# Mutating a minibinder against a bacterial DUF4268 domain-containing protein

Target, the DUF4268 domain-containing protein: MKDYAKVVIEKKGLSSLQESINIGKQVMEQKLAAYKKKIEKFEQARGMDTKTFTMLFNKGELGDNKEWIEWDHVANVANLLNRKIHDLENLKYEY

Starting minibinder: SDDDDDEDQEEFVEAFLLSLRLAGLPQGAEIFDNTYEEAKEAIKKSGANSARTRLAYRQEAKEAIRSQLEANDIEIDDDIEDEMEMAIALL

The structures and binding effects described here come from prediction rather than measurement, so they are at best reasonable guesses.

## Asp2→Phe/Glu11→Leu/Arg58→Glu

These mutations are predicted to diminish binding sharply, and the variant has no reliable placement on the target. In the starting design, binder Asp2 has no steady partner, but Glu11 in helix 1 forms a salt bridge with target Lys31, and Arg58 in helix 3 forms another with target Asp72. Leucine cannot pair with a charge, and glutamate would set acid against acid. Either change could explain the result.

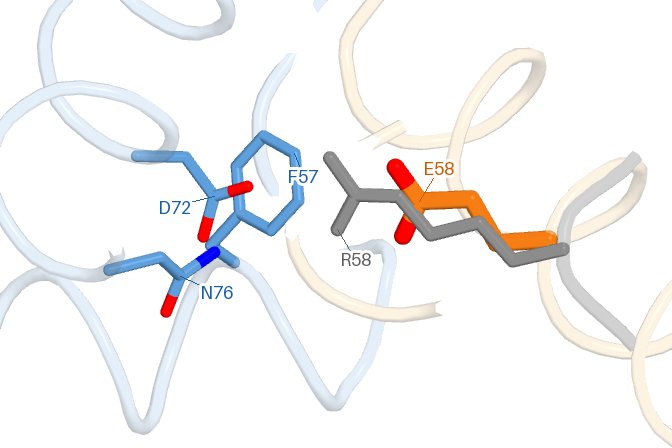
Arg58→Glu is overlaid on the parent's pose near target Phe57, Asp72 and Asn76, with the old side chain gray, the new one orange and target residues blue. In every panel, a dashed line is a polar contact in that particular model; the text goes by what most predictions agree on, which may be fewer bonds.

## Asp8→Trp/Ala51→Ile/Met86→Gln

This set is expected to hurt badly, leaving the binding pose uncertain. The binder's Asp8 normally pairs with target Lys31, hydrogen-bonds to Tyr35 and rests against Val77. Tryptophan gives up that charge and needs far more room. Isoleucine also adds bulk where binder Ala51 meets target Phe57, while glutamine makes the binder's contact with target Leu80 and Arg83 more polar. The three effects cannot be separated.

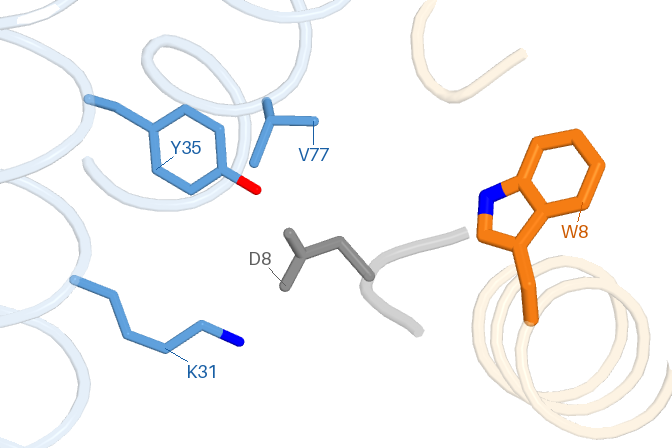
Asp8→Trp is overlaid on the parent's pose beside target Lys31, Tyr35 and Val77.

## Asp2→Leu/Arg58→Met

A steep drop in affinity is expected from this pair, and no dependable complex emerges. Methionine keeps much of the length of binder Arg58 but lacks the charge that pairs with target Asp72. Since binder Asp2 has no consistent contact, the lost salt bridge is the likelier cause, although the two mutations are not tested apart.

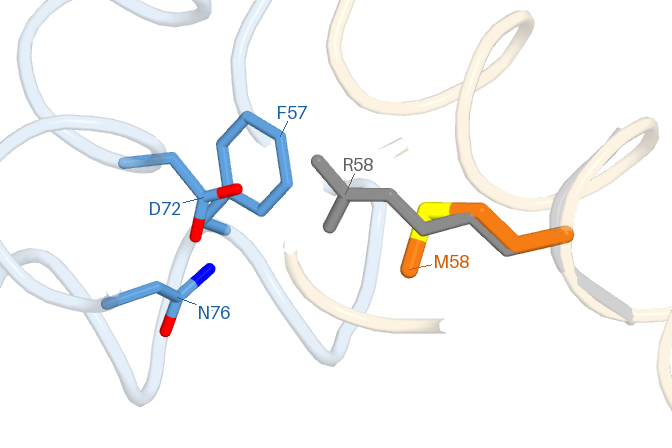
Arg58→Met is overlaid on the parent's pose near target Phe57, Asp72 and Asn76.

## Arg52→Ser/Arg54→Leu/Met86→Gln

The combination is computed to be unfavorable. Binder residue 52 only grazes the target, at Gly60 before and Asp64 after, and Leu54 lies against target Ile69 as the arginine did. In helix 4, Gln86 still reaches target Leu80 but loses Arg83. The binder also trades a backbone hydrogen bond between its Asn49 and target Asn65 for one between its Ala51 and target Asp64. Poorer packing at 86 or this rearrangement could be responsible.

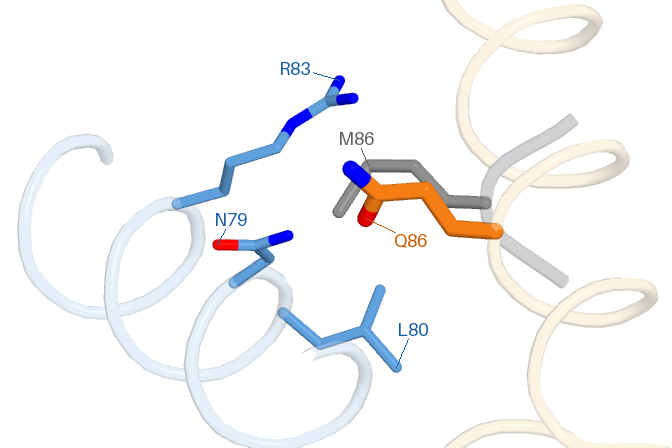
Met86→Gln is shown with target Asn79, Leu80 and Arg83.

## Asp2→Tyr/Ser50→Leu/Ala51→Leu/Leu55→Val

Together these are predicted to diminish binding greatly, with no trustworthy pose. In the parent sequence, the small Ser50 and Ala51 lie against target Asp64 and Phe57, respectively, and leucines may be too large to sit there. Valine shortens binder residue 55, which contacts target Phe57 and Asn58. The tyrosine replaces a residue with no lasting contact.

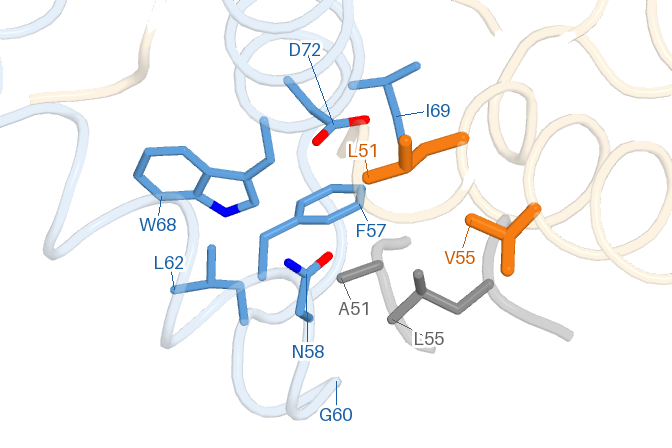
Ala51→Leu and Leu55→Val are overlaid on the parent's pose near target Phe57, Asn58, Leu62 and Ile69.

## Phe12→Asn/Arg52→Thr/Leu90→Trp

This step is computed to be highly unfavorable, and the binder's position becomes doubtful. Its Phe12 had covered target Leu80, a hydrophobic surface poorly suited to asparagine. Its Leu90 had nestled against target Asn76, where tryptophan may not fit. Binder Arg52 only brushed target Gly60, making it a less obvious suspect.

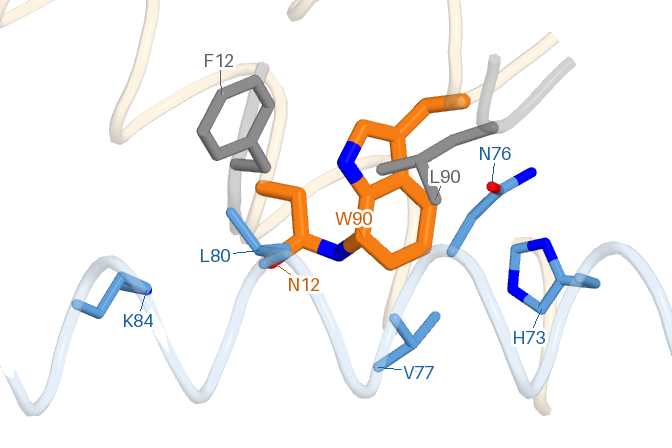
Leu90→Trp and Phe12→Asn are overlaid on the parent's pose near target Asn76, Val77 and Leu80.

## Asp2→Pro/Ala51→Leu/Arg54→Lys/Leu90→Val

These four mutations are expected to reduce affinity severely, and no convincing pose is found. Binder residue 51 again grows next to target Phe57. Lys54 keeps the charge but changes the shape presented to target Ile69, and Val90 has less reach toward target Asn76. Proline may also disturb the start of helix 1. Crowding at 51 would fit the earlier steps, but it is not isolated.

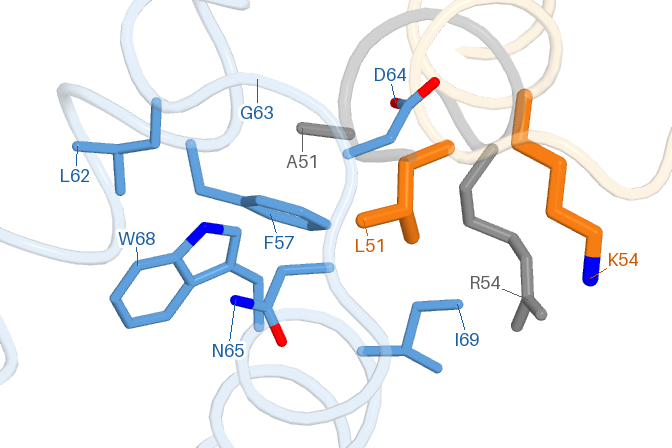
Ala51→Leu and Arg54→Lys are shown with target residues including Phe57, Leu62 and Ile69.

## Asp82→Pro/Glu83→Ala/Met86→Ala/Leu90→Phe

Changing these four positions in helix 4 is expected to hurt considerably, with the pose left unresolved. The alanines remove the salt bridge from binder Glu83 to target Arg83 and most of the side chain that covered target Leu80. Phenylalanine puts a rigid ring beside target Asn76. Binder Asp82 scarcely meets the target, but a proline there lacks the backbone NH that a helix needs and could distort this whole segment.

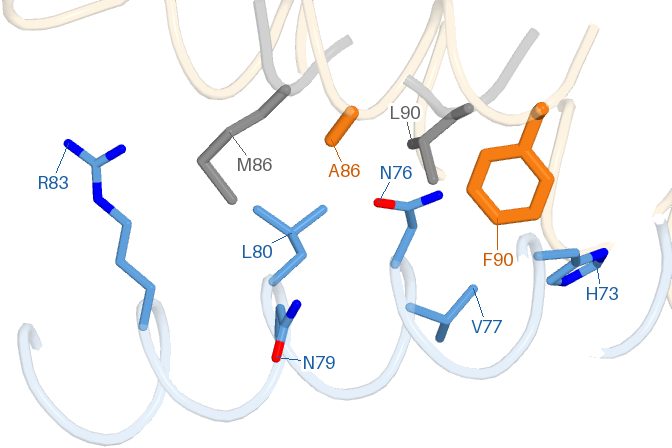
Leu90→Phe and Met86→Ala are shown with target residues including Asn76, Leu80 and Arg83.

## Asp5→Leu/Asn49→Ser/Ala89→Lys

This trio is predicted to boost binding and becomes the parent sequence. In the binder's loop before helix 3, Ser49 keeps the backbone hydrogen bond to target Asn65 and adds a hydrogen bond to Asp64. Binder Lys89 retains its backbone bond to target Asn76 and now packs against that residue too. Leu5 contacts target His73 as the aspartate did.

Elsewhere, binder Asp8 gains packing and a hydrogen bond with target His73, while Met86 slips away from target Arg83. The added contacts plausibly outweigh that loss, though no single mutation can be credited.

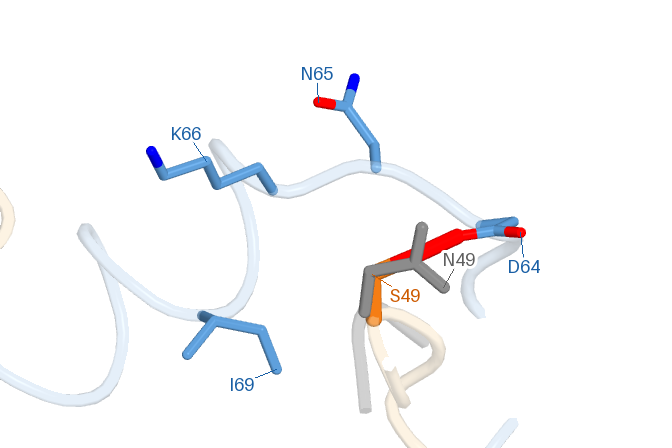
Asn49→Ser is shown with target Asp64, Asn65, Lys66 and Ile69.

## Ala51→Val/Lys89→Leu

The pair is predicted to diminish binding drastically, and the complex can no longer be modelled with confidence. Even valine may be too bulky where binder Ala51 faces target Phe57. Leu89 could in principle keep the backbone bond to target Asn76, but it replaces a flexible, charged side chain with a branched hydrophobic one beside a polar residue.

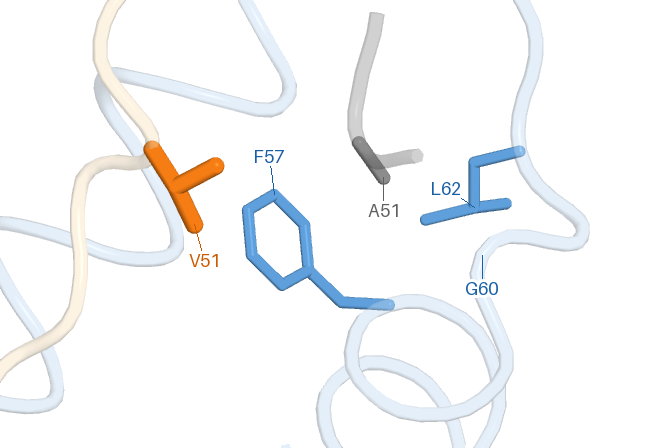
Ala51→Val is overlaid on the parent's pose near target Phe57, Gly60 and Leu62.

## Leu55→Val/Asp79→Ser

Predicted binding is essentially unchanged, so the parent sequence stays. The shorter Val55 holds on to target Phe57 but loses Asn58, and binder residue 79 has no regular partner in either form. New packing of binder Arg54 on target Phe57, and of Met86 on target Arg83, may compensate. The tolerance of valine here suggests that other mutations drove the loss when it appeared alongside Leu50 and Leu51.

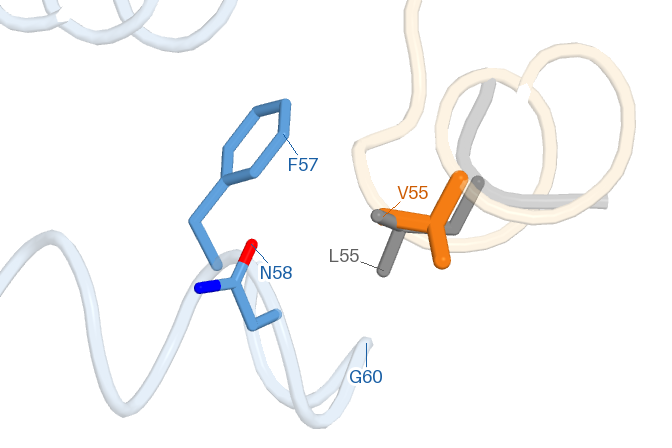
Leu55→Val is shown with target Phe57, Asn58 and Gly60.

## Ser49→Val/Leu55→Ala/Arg58→Gln/Lys89→Phe

This set is computed to be very unfavorable, yielding no credible pose. Valine lacks the hydroxyl that suits binder residue 49 to target Asp64, alanine offers little to target Phe57, and phenylalanine brings a ring up to target Asn76. Neutral Gln58 cannot form the salt bridge with target Asp72, echoing the earlier replacements of this arginine.

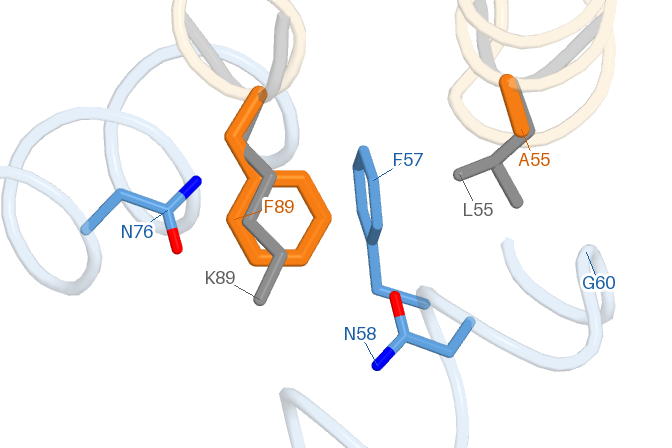
Lys89→Phe and Leu55→Ala are overlaid on the parent's pose near target Phe57, Asn58 and Asn76.

## Asp4→Asn/Glu11→Met/Phe12→Leu/Met86→Ser

A large reduction in affinity is expected, and the binder's placement is unreliable. Met11 cannot replace the salt bridge to target Lys31. Binder Phe12, which contacts target Leu80 and Lys84, shrinks at the same time as Met86, which also covers Leu80. Binder Asp4 is only in glancing contact with target Lys38. The lost charge pair and the thinner cover over Leu80 are both plausible causes.

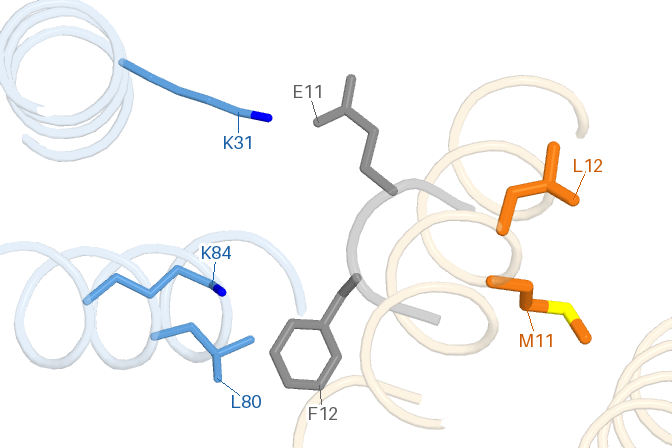
Phe12→Leu and Glu11→Met are overlaid on the parent's pose near target Lys31, Leu80 and Lys84.

## Gln9→Lys/Ser50→Thr/Ala51→Ser/Asp77→Thr

These mutations are expected to enhance affinity, and all are carried forward. Binder Lys9 packs against and hydrogen-bonds to target His73, whereas the glutamine had no stable contact. Thr50 turns a light touch into packing on target Gly63 and Asp64. Ser51 stays against target Phe57 and adds a hydrogen bond to the backbone of Leu62, suggesting that a small polar group suits this spot. Binder residue 77 remains without a partner.

Helix 1 also shifts its contacts. Its Leu5 gains target Tyr35 and Val74, Asp8 loses target His73 and Val77, and Asp2 comes near the like-charged target Glu70. The predicted gain belongs to the set as a whole.

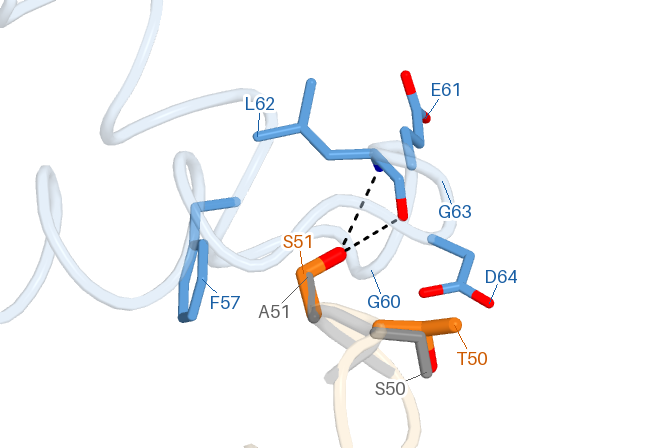
Ala51→Ser and Ser50→Thr are shown with target Phe57 and the loop from Gly60 to Asp64.

## Phe12→Leu/Asp82→Lys/Ala87→Thr

The three together are expected to hurt a great deal, and the pose is again in doubt. In this parent sequence, Phe12 lies against target Val77, Leu80, Leu81 and Lys84, so leucine could leave a gap. Binder Lys82 would put a positive charge near target Arg83, which the aspartate just skimmed. Binder Ala87 has no steady target contact, but the β-branched threonine may unsettle helix 4.

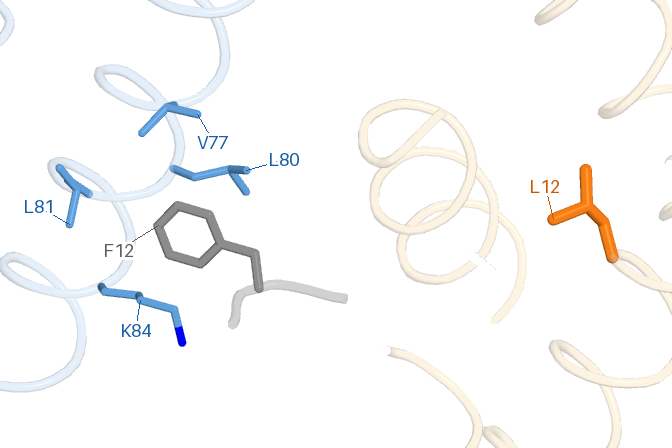
Phe12→Leu is overlaid on the parent's pose near target Val77, Leu80, Leu81 and Lys84.

## Phe12→Leu/Arg52→Ala

This pair is expected to help and gives the new parent sequence. Binder Leu12 loses target Leu81 but keeps Val77, Leu80 and Lys84. Ala52 contacts target Gly60 as the arginine did. Binder Ser51 now packs on target Gly60 and Leu62, perhaps because its smaller neighbor lets it settle closer, and Met86 gains target Asn79.

Leucine is evidently acceptable at 12, which points to Asp82→Lys or Ala87→Thr as the trouble in the previous step. Whether it contributes to the predicted gain is unresolved.

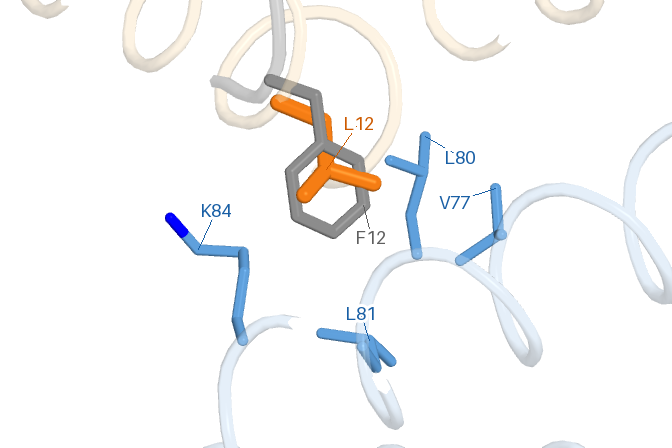
Phe12→Leu is shown with target Val77, Leu80, Leu81 and Lys84.

## Lys9→Arg/Glu83→Asp/Met86→Leu/Leu91→Ile

Although conservative, these mutations are predicted to diminish binding. Binder Arg9 still touches target His73 but loses the hydrogen bond to it and the contact with Val77. Leu86 keeps target Leu80 and Arg83 but not Asn79, and Ile91 preserves a backbone bond to target His73.

Binder Asp83 forms a salt bridge with target Arg83, which the glutamate had by now almost left, and Arg54 picks up target His73. These gains apparently fail to offset the losses, which extend to the hold of binder residues 49 to 51 on target Asp64, Gly63 and Gly60.

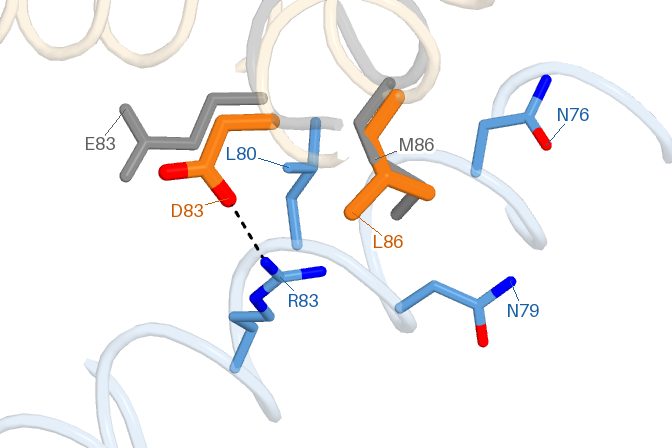
Met86→Leu and Glu83→Asp are shown with target Asn76, Asn79, Leu80 and Arg83.

## Gln27→Glu/Glu75→Lys

These charge changes are computed to be roughly neutral and are not kept. Neither binder position, 27 in helix 2 or 75 in a loop, engages the target consistently before or after. Binder Met86 loses its contact with target Asn79, with no evident cost.

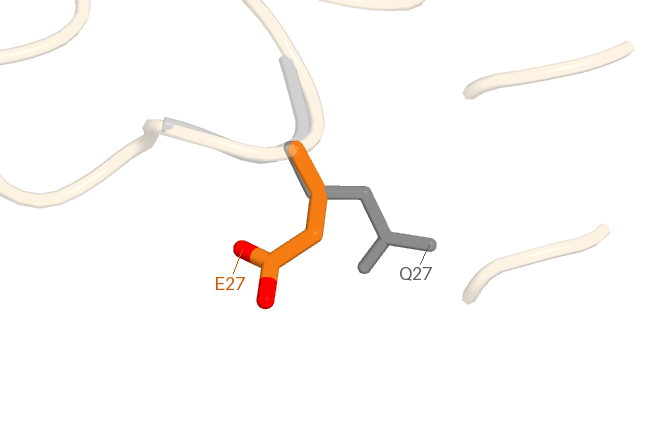
Gln27→Glu is shown with no target residue close enough to draw.

## Leu5→Met/Met86→Leu

Little change in affinity is expected, and the parent sequence is retained. Binder Met5 keeps target Tyr35, Val74 and Val77 and also reaches His73, while Lys9 stops packing on that histidine. Leu86 again drops target Asn79, and binder Leu90 gains target Val77. Both mutated sites seem to accept either hydrophobic side chain, so Leu86 alone is unlikely to explain the earlier setback.

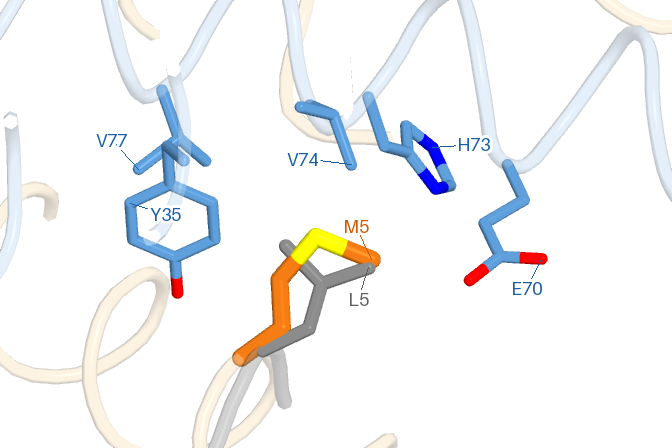
Leu5→Met is shown with target Tyr35, Glu70, His73, Val74 and Val77.

## The resulting design

The best design overall is the parent sequence obtained with Phe12→Leu/Arg52→Ala: SDDDLDEDKEELVEAFLLSLRLAGLPQGAEIFDNTYEEAKEAIKKSGASTSATRLAYRQEAKEAIRSQLEANDIEITDDIEDEMEMAIKLL

It also carries Asp5→Leu/Asn49→Ser/Ala89→Lys and Gln9→Lys/Ser50→Thr/Ala51→Ser/Asp77→Thr. It is predicted to bind far better than the starting design, and its interface is modelled with confidence.

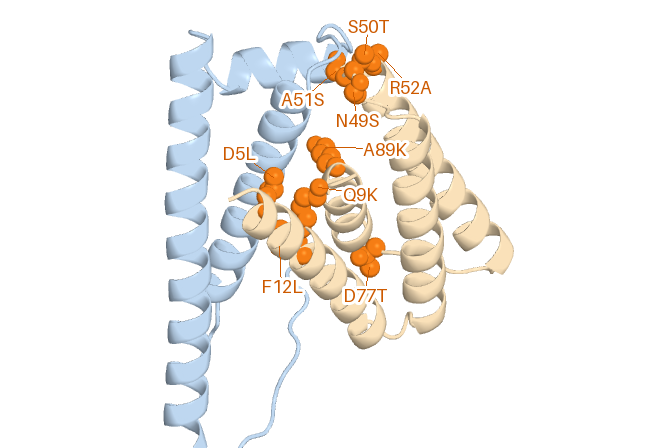
The final complex has the target in pale blue, the binder in pale orange and the side chains that differ from the start as orange spheres.

## What this target wants from a binder

The predictions favor keeping complementary charges: binder Asp8 and Glu11 against target Lys31, and binder Arg58 against target Asp72. Every variant that replaces one of these fares much worse, though always alongside other mutations.

Along the target's helices, they favor medium-sized hydrophobic side chains. Leucine or methionine suits binder position 5, against target Tyr35, Val74 and Val77, and position 86, against target Leu80 and Arg83. Leucine serves at 12 and 90, which also cover target Leu80, and leucine or valine at 55 meets target Phe57, as does Arg54. Lysines at binder positions 9 and 89 combine packing with hydrogen bonds to target His73 and Asn76, the latter through the binder's backbone.

Beside the target loop from Gly60 to Asn65, the favored binder residues are small and mostly able to hydrogen-bond: Ser49, Thr50, Ser51 and Ala52.

With the caveat that mutations come in groups, the predictions argue against larger hydrophobic residues at binder position 51, aromatic rings at 89 or 90, polar or very small residues at 86, and proline within helix 4.